A three-helix minibinder and its variants against an Actinomycetospora PE domain-containing protein

The starting design is a 92-residue minibinder whose three helices lie against a largely helical surface of its target, a PE domain-containing protein from Actinomycetospora.

Starting design: SIEELLRLAAELEFKTLSFEELKELQDSSGDPDIDKVIAFAEATVDYLTAAIALIKAIDALGDDSDEQKKEIEKAEKAVKRARKSVEELKKR

Target: MSGPGPASERGFAALDPADAERFAGRVDDLERTVAEAREALRRLAEDPLATGTGQENTEMAAWYRELLVTDTVPAADDLARQLDAVRRAVVEGTAAWRESERSIRDSLDPGPGPDDG

Co-folded model of the target and the binder:
Amino acid sequence: MSGPGPASERGFAALDPADAERFAGRVDDLERTVAEAREALRRLAEDPLATGTGQENTEMAAWYRELLVTDTVPAADDLARQLDAVRRAVVEGTAAWRESERSIRDSLDPGPGPDDG
Amino acid sequence: SIEELLRLAAELEFKTLSFEELKELQDSSGDPDIDKVIAFAEATVDYLTAAIALIKAIDALGDDSDEQKKEIEKAEKAVKRARKSVEELKKR
Repeated sequence: MSGPGPASERGFAALDPADAERFAGRVDDLERTVAEAREALRRLAEDPLATGTGQENTEMAAWYRELLVTDTVPAADDLARQLDAVRRAVVEGTAAWRESERSIRDSLDPGPGPDDG
Repeated sequence: SIEELLRLAAELEFKTLSFEELKELQDSSGDPDIDKVIAFAEATVDYLTAAIALIKAIDALGDDSDEQKKEIEKAEKAVKRARKSVEELKKR
């Protein structure tokens, strides 16, 4: 059964808290694996030049090292920063949602539920 | 084989431009758009995958040291795990 609506610009506010917590955990896992990939790519950028002896091989290794330094490692850095921003937003939004829910309940004297009756 | 390396390098540069367009996600509203974040992560993981393919192609030119092959393996495994995580994000 397909989910409903398009993911518009509602952000994570459309997630209930349990879904938001699962999503944050998955973001943490992705952050960790991206950090591992970033570190491995950085090391390869520093030491990629074991290409043998031909001049064409040496030139290609130099091209790749420049690409790693100027594009690949920065792209991994950008992803890590965006993942951290997402994790923070999910955590903050979940807290805000719970705070708003509690505030609404407290403001509804006659309604919120059974006082215990 | 050099033609393949140049094609891979061009793909990396193209994907990098796409990543820069997506990286303003946090600046635009203050609230993250989950779909945009997932699309950005997908694009970035694809880019990292292509970068590893380029490393492998260069390594094949060099007939290379065990240390470089180990680093390539580490990167490949980490990116594969990242790809799985992105797929899980898409499912909720």

The binder's second helix runs past target F23, L79, T72 and Y64. Its first helix meets target M60, W63 and D78, while its third follows the target from L44 to R26. All structures and binding effects described here come from computer prediction, not from experiment. Each variant makes one substitution in the template, the best binder so far.

1. What does T44G, in the binder's second helix, do? It is predicted to destabilize the complex. The threonine rests against target L79, and with glycine the model cannot place the binder reliably, so there are no new contacts to interpret. The starting design remains the template.

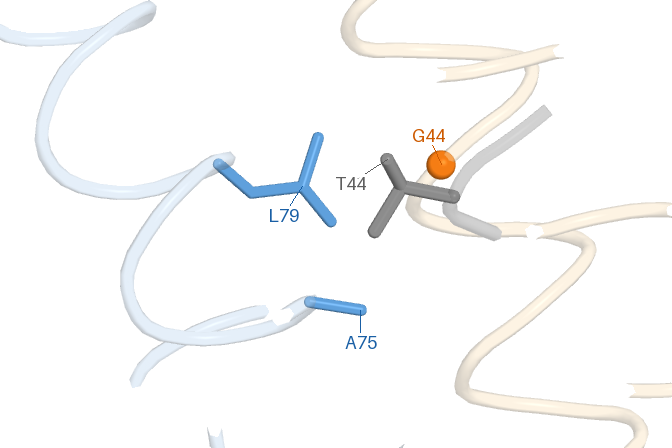
Binder T44G beside target A75 and L79, with the old side chain gray, the new residue orange and target residues blue. These views use one predicted model apiece and draw its polar contacts as dashes; a bond that most other predictions lack is treated as absent in the text.

2. How does D64A, in a binder loop, compare? Predicted affinity rises sharply, and this variant becomes the template. The aspartate only grazes target A50, and alanine has no lasting partner. Elsewhere, binder A41, L54 and I58 gain packing against target L79, L67 and W63, respectively, while other contacts lapse, including binder L5 with target M60. The benefit may be indirect, with the altered loop letting the second helix seat better.

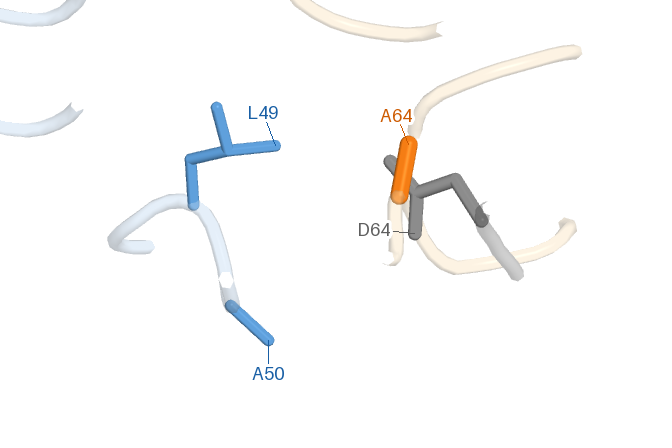
Binder D64A with target L49 and A50.

3. What follows from A75T, in the binder's third helix? The variant is far less likely to bind, by the model. Alanine sits against target L41, whereas threonine holds no consistent contact and the binder shifts. Binder K23 also loses its salt bridge to target D78. A larger, branched, polar side chain probably fits this spot poorly.

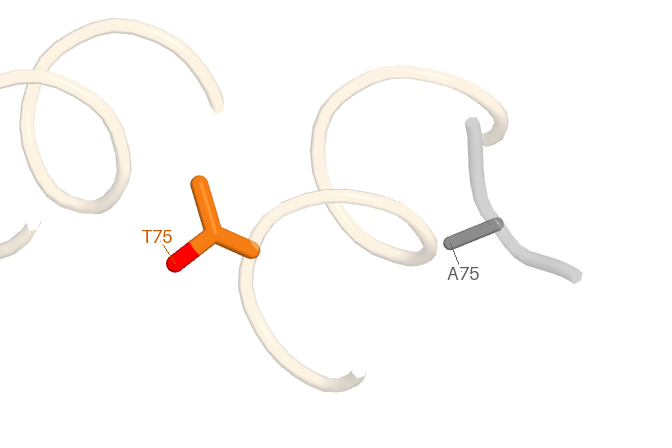
Binder A75T with the two designs superimposed and no target residue near enough to draw.

4. Does Y47R, in the binder's second helix, change the prediction? Yes, predicted affinity is lower. Tyrosine lies against target D71, T72 and A75, which arginine merely brushes, forming no salt bridge with the aspartate. Its flexible chain seems a poor replacement for a broad ring, despite some contacts gained elsewhere.

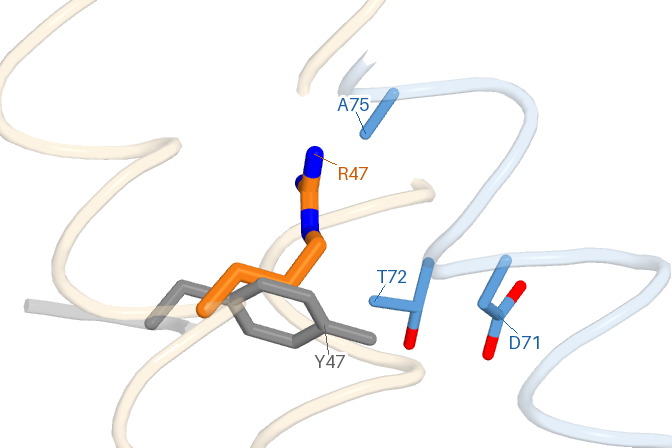
Binder Y47R with target D71, T72 and A75.

5. What about Q68I, early in the binder's third helix? It underperforms badly in silico. Glutamine touches target L44 and hydrogen bonds to the backbone of target D47 and P48. Isoleucine's side chain cannot make such bonds and finds no stable partner. The binder sits differently, suggesting that the glutamine helps fix its position.

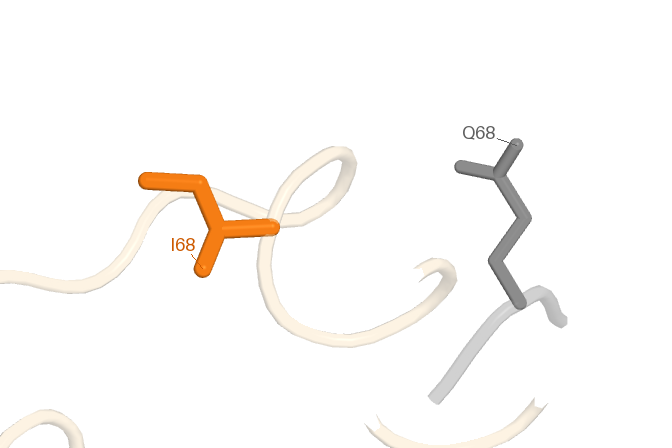
Binder Q68I in an overlay of the two designs, with no target residue in drawing range.

6. How does Q68E fare at the same position? Predicted affinity falls steeply. Glutamate trades glutamine's contacts for packing against target L49 and A50 and a hydrogen bond to the latter's backbone. Although similar in shape, it lacks the amide hydrogens that can bond to backbone carbonyls, a likely reason for the loss.

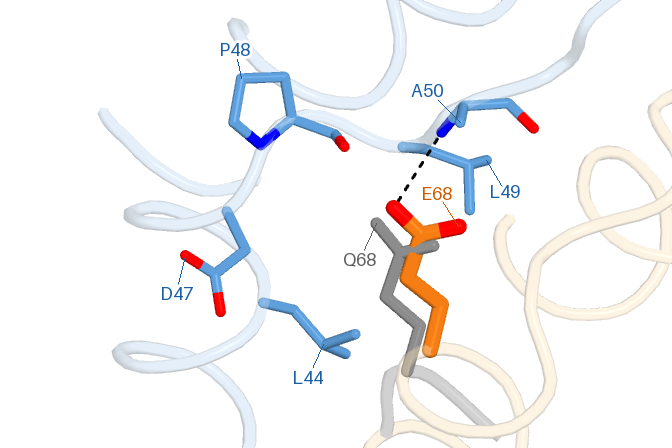
Binder Q68E with target L44, D47, P48, L49 and A50.

7. What is the effect of Q68Y in the binder? It is predicted to destabilize the complex greatly. Glutamine's hold on target L44, D47 and P48 disappears, tyrosine makes no steady replacement, and the binder changes position. Tyrosine can donate a hydrogen bond, but perhaps not with the reach and angle needed here.

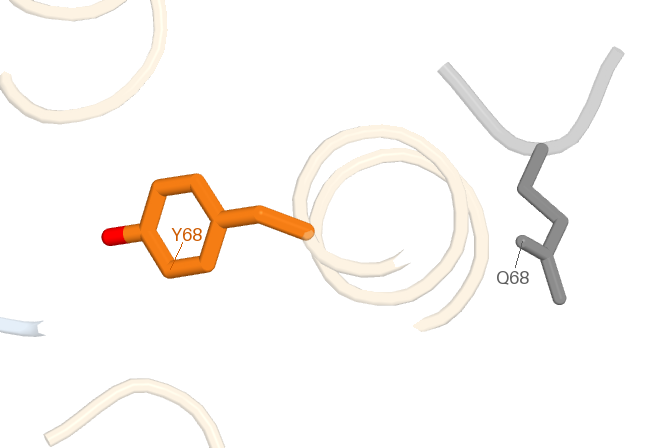
Binder Q68Y with the designs overlaid and no target residue close enough to show.

8. Where does K23R, in the binder's first helix, rank? Predicted affinity is essentially unchanged, and the template keeps lysine. Both residues form a salt bridge with target D78, so the positive charge appears to matter more than the group carrying it.

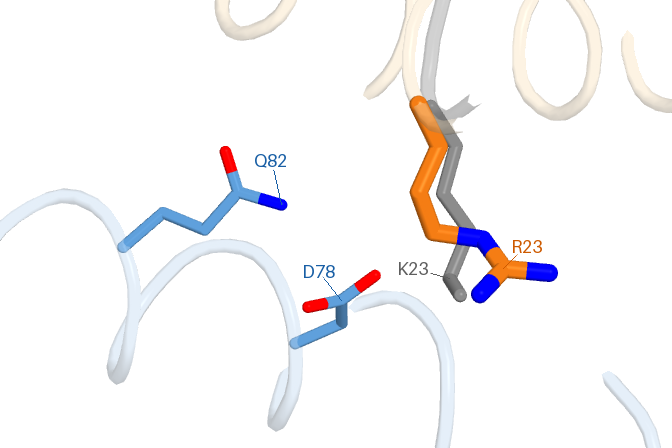
Binder K23R with target D78 and Q82.

9. What happens with S85W, late in the binder's third helix? The model finds this variant much less likely to bind. Serine fits against target L30, while tryptophan leaves the binder without a dependable placement. Crowding by the large ring is plausible, though no contacts are available to confirm it.

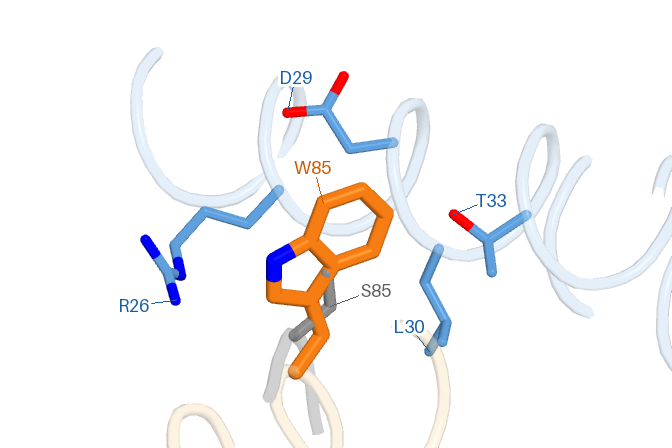
Binder S85W with target R26, D29, L30 and T33.

10. How does the binder respond to Y47G? Predicted affinity is far lower. Glycine retains none of the ring's packing against target D71, T72 and A75, and binder L54 also parts from target W63 and L67. New first-helix contacts apparently cannot compensate. Together with Y47R, this suggests that the position needs substantial packing surface.

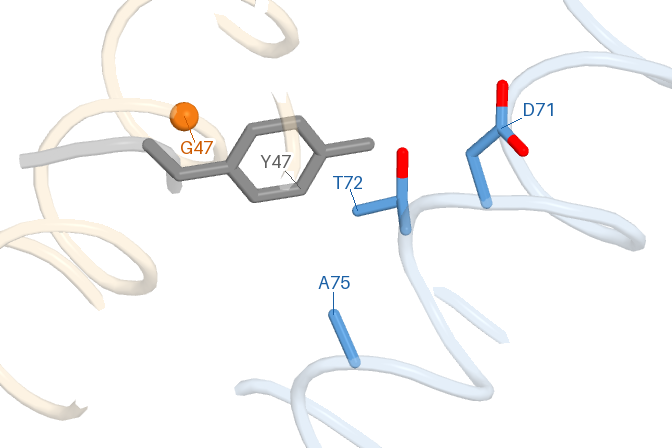
Binder Y47G with target D71, T72 and A75.

11. Does I58V, in the binder's second helix, matter? It performs about as well as the template in silico and is not carried forward. Valine is one carbon smaller but still meets target M60, W63 and Y64. Either branched, nonpolar residue seems to suit this hydrophobic patch.

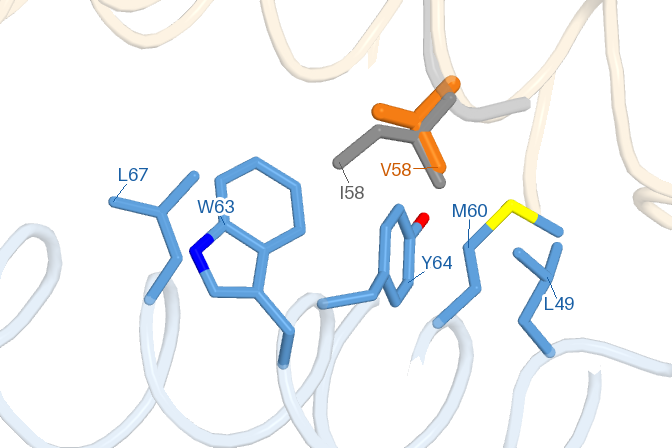
Binder I58V with target L49, M60, W63, Y64 and L67.

12. What comes of E71D, in the binder's third helix? Predicted affinity holds level, so glutamate stays. Both acids lie against target R43 and L44. The shorter aspartate adds a salt bridge to that arginine but also approaches the negative charge of target D47, and these effects may cancel.

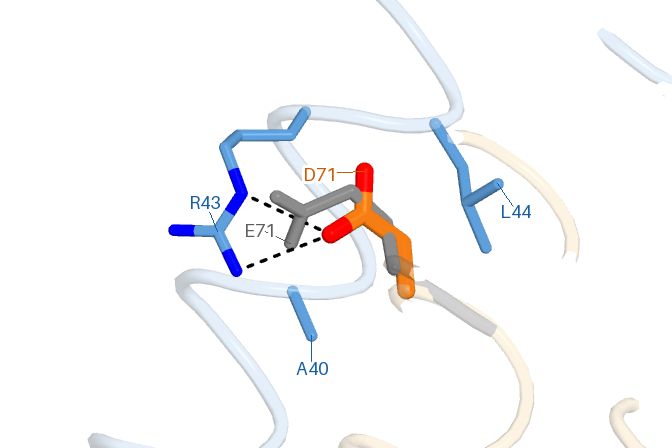
Binder E71D with target A40, R43 and L44.

13. How does the binder fare with Q68V? It underperforms by a wide margin in silico. Valine's side chain cannot reproduce glutamine's hydrogen bonds to target D47 and P48, and the model settles on no trustworthy arrangement. As with isoleucine, glutamate and tyrosine, the missing amide is the likely cause.

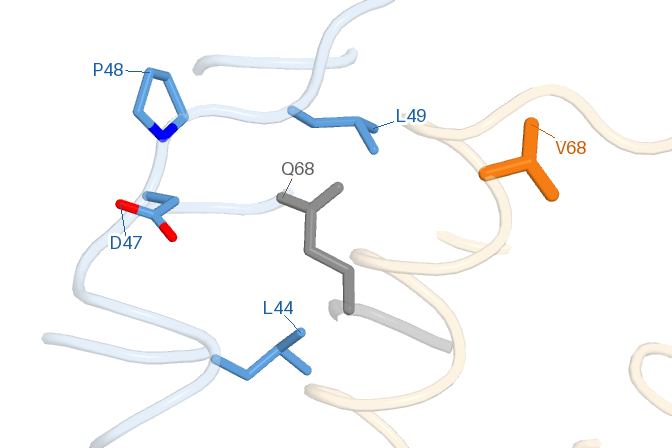
Binder Q68V laid onto the template's pose, with target L44, D47, P48 and L49.

14. What does D59L, late in the binder's second helix, do? It is predicted to stabilize the complex and joins D64A in the template. Aspartate both touches and hydrogen bonds to target Y64, while leucine keeps only the packing. Shielding a charge from water is costly, so a nonpolar neighbor for that ring may be worth more than the hydrogen bond.

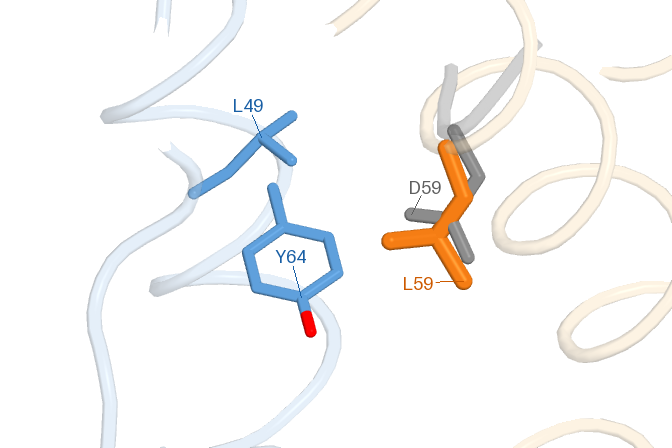
Binder D59L with target L49 and Y64.

15. What results from the charge reversal E71R in the binder? The variant is about equally likely to bind, by the model, and is not adopted. Arginine preserves the packing against target R43 and L44, adding a hydrogen bond to the former's backbone and a salt bridge to target D47. Lost packing elsewhere, including binder I55 against target Y64, may offset these additions.

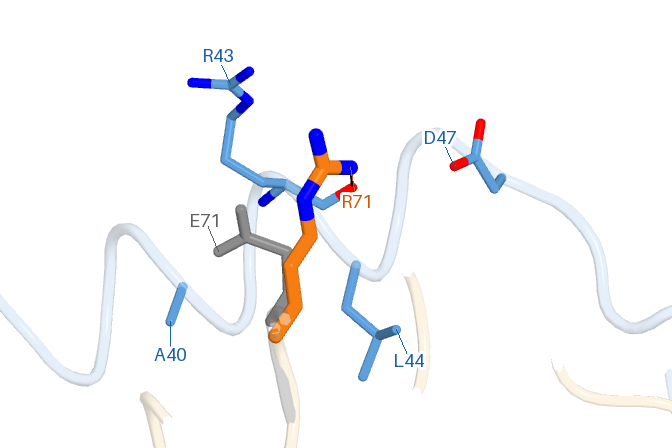
Binder E71R with target A40, R43, L44 and D47.

16. What does T44G do in the current template? Predicted affinity is higher, and the substitution is kept. Glycine scarcely reaches threonine's partner, target L79, but binder F19 now packs against that leucine. Binder D27 gains a hydrogen bond to target Q82, and binder I34 a backbone bond to target R10. Removing the side chain may let the binder settle differently. The opposite result in variant 1 suggests a dependence on D64A, D59L or both.

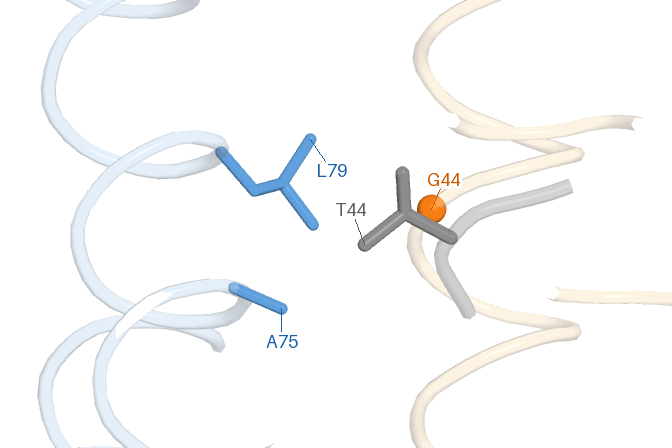
Binder T44G with target A75 and L79.

17. How does L61W, in the binder's second helix, compare? Predicted affinity is about the same, and leucine remains. Both residues contact target M60, and tryptophan adds a hydrogen bond to target N57. Binder L5 regains target M60 while binder F19 loses target A75, possibly an even exchange.

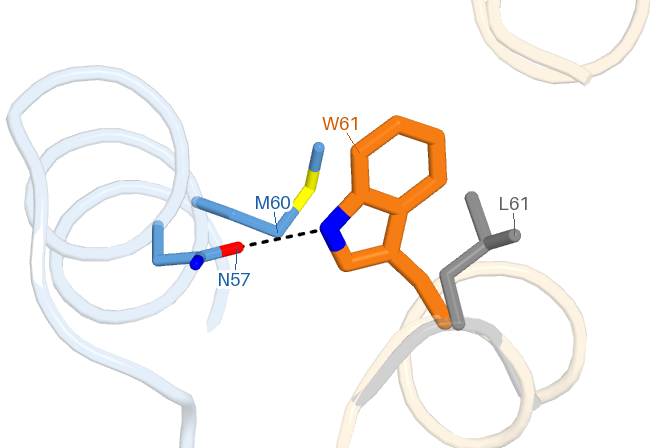
Binder L61W with target N57 and M60.

The best design overall carries T44G, D59L and D64A. It far outperforms the starting design in silico, and its interface is predicted with confidence.

Final design: SIEELLRLAAELEFKTLSFEELKELQDSSGDPDIDKVIAFAEAGVDYLTAAIALIKAILALGDASDEQKKEIEKAEKAVKRARKSVEELKKR

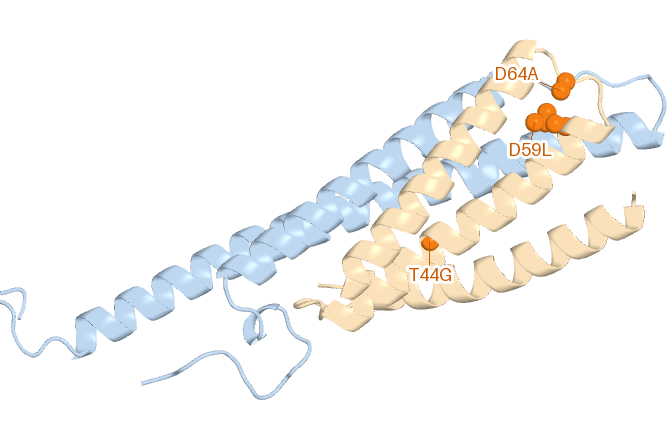
The whole final complex, with the target pale blue, the binder pale orange and substitutions T44G, D59L and D64A as orange spheres.

The predictions favor a binder with a mostly nonpolar second helix at the interface. Binder L54, I55, I58 and L59 cover the patch around target W63, Y64 and L67, with valine acceptable at 58 and leucine preferred to aspartate at 59. Binder I34, V37 and I38 gather around target F23, although these positions are untested. Between the two patches, the model prefers tyrosine at binder 47, against target T72 and A75.

Among the binder's polar positions, the clearest preference is glutamine at 68, whose amide bonds to the target's loop backbone. Either lysine or arginine at binder 23 pairs with target D78, and binder 71 tolerates either charge. Alanine is favored over aspartate at binder 64, and glycine at 44 is favored only in the template with A64 and L59. The predictions argue against replacing binder Q68, removing the ring of binder Y47, or enlarging binder A75 and S85, where small side chains meet target L41 and L30.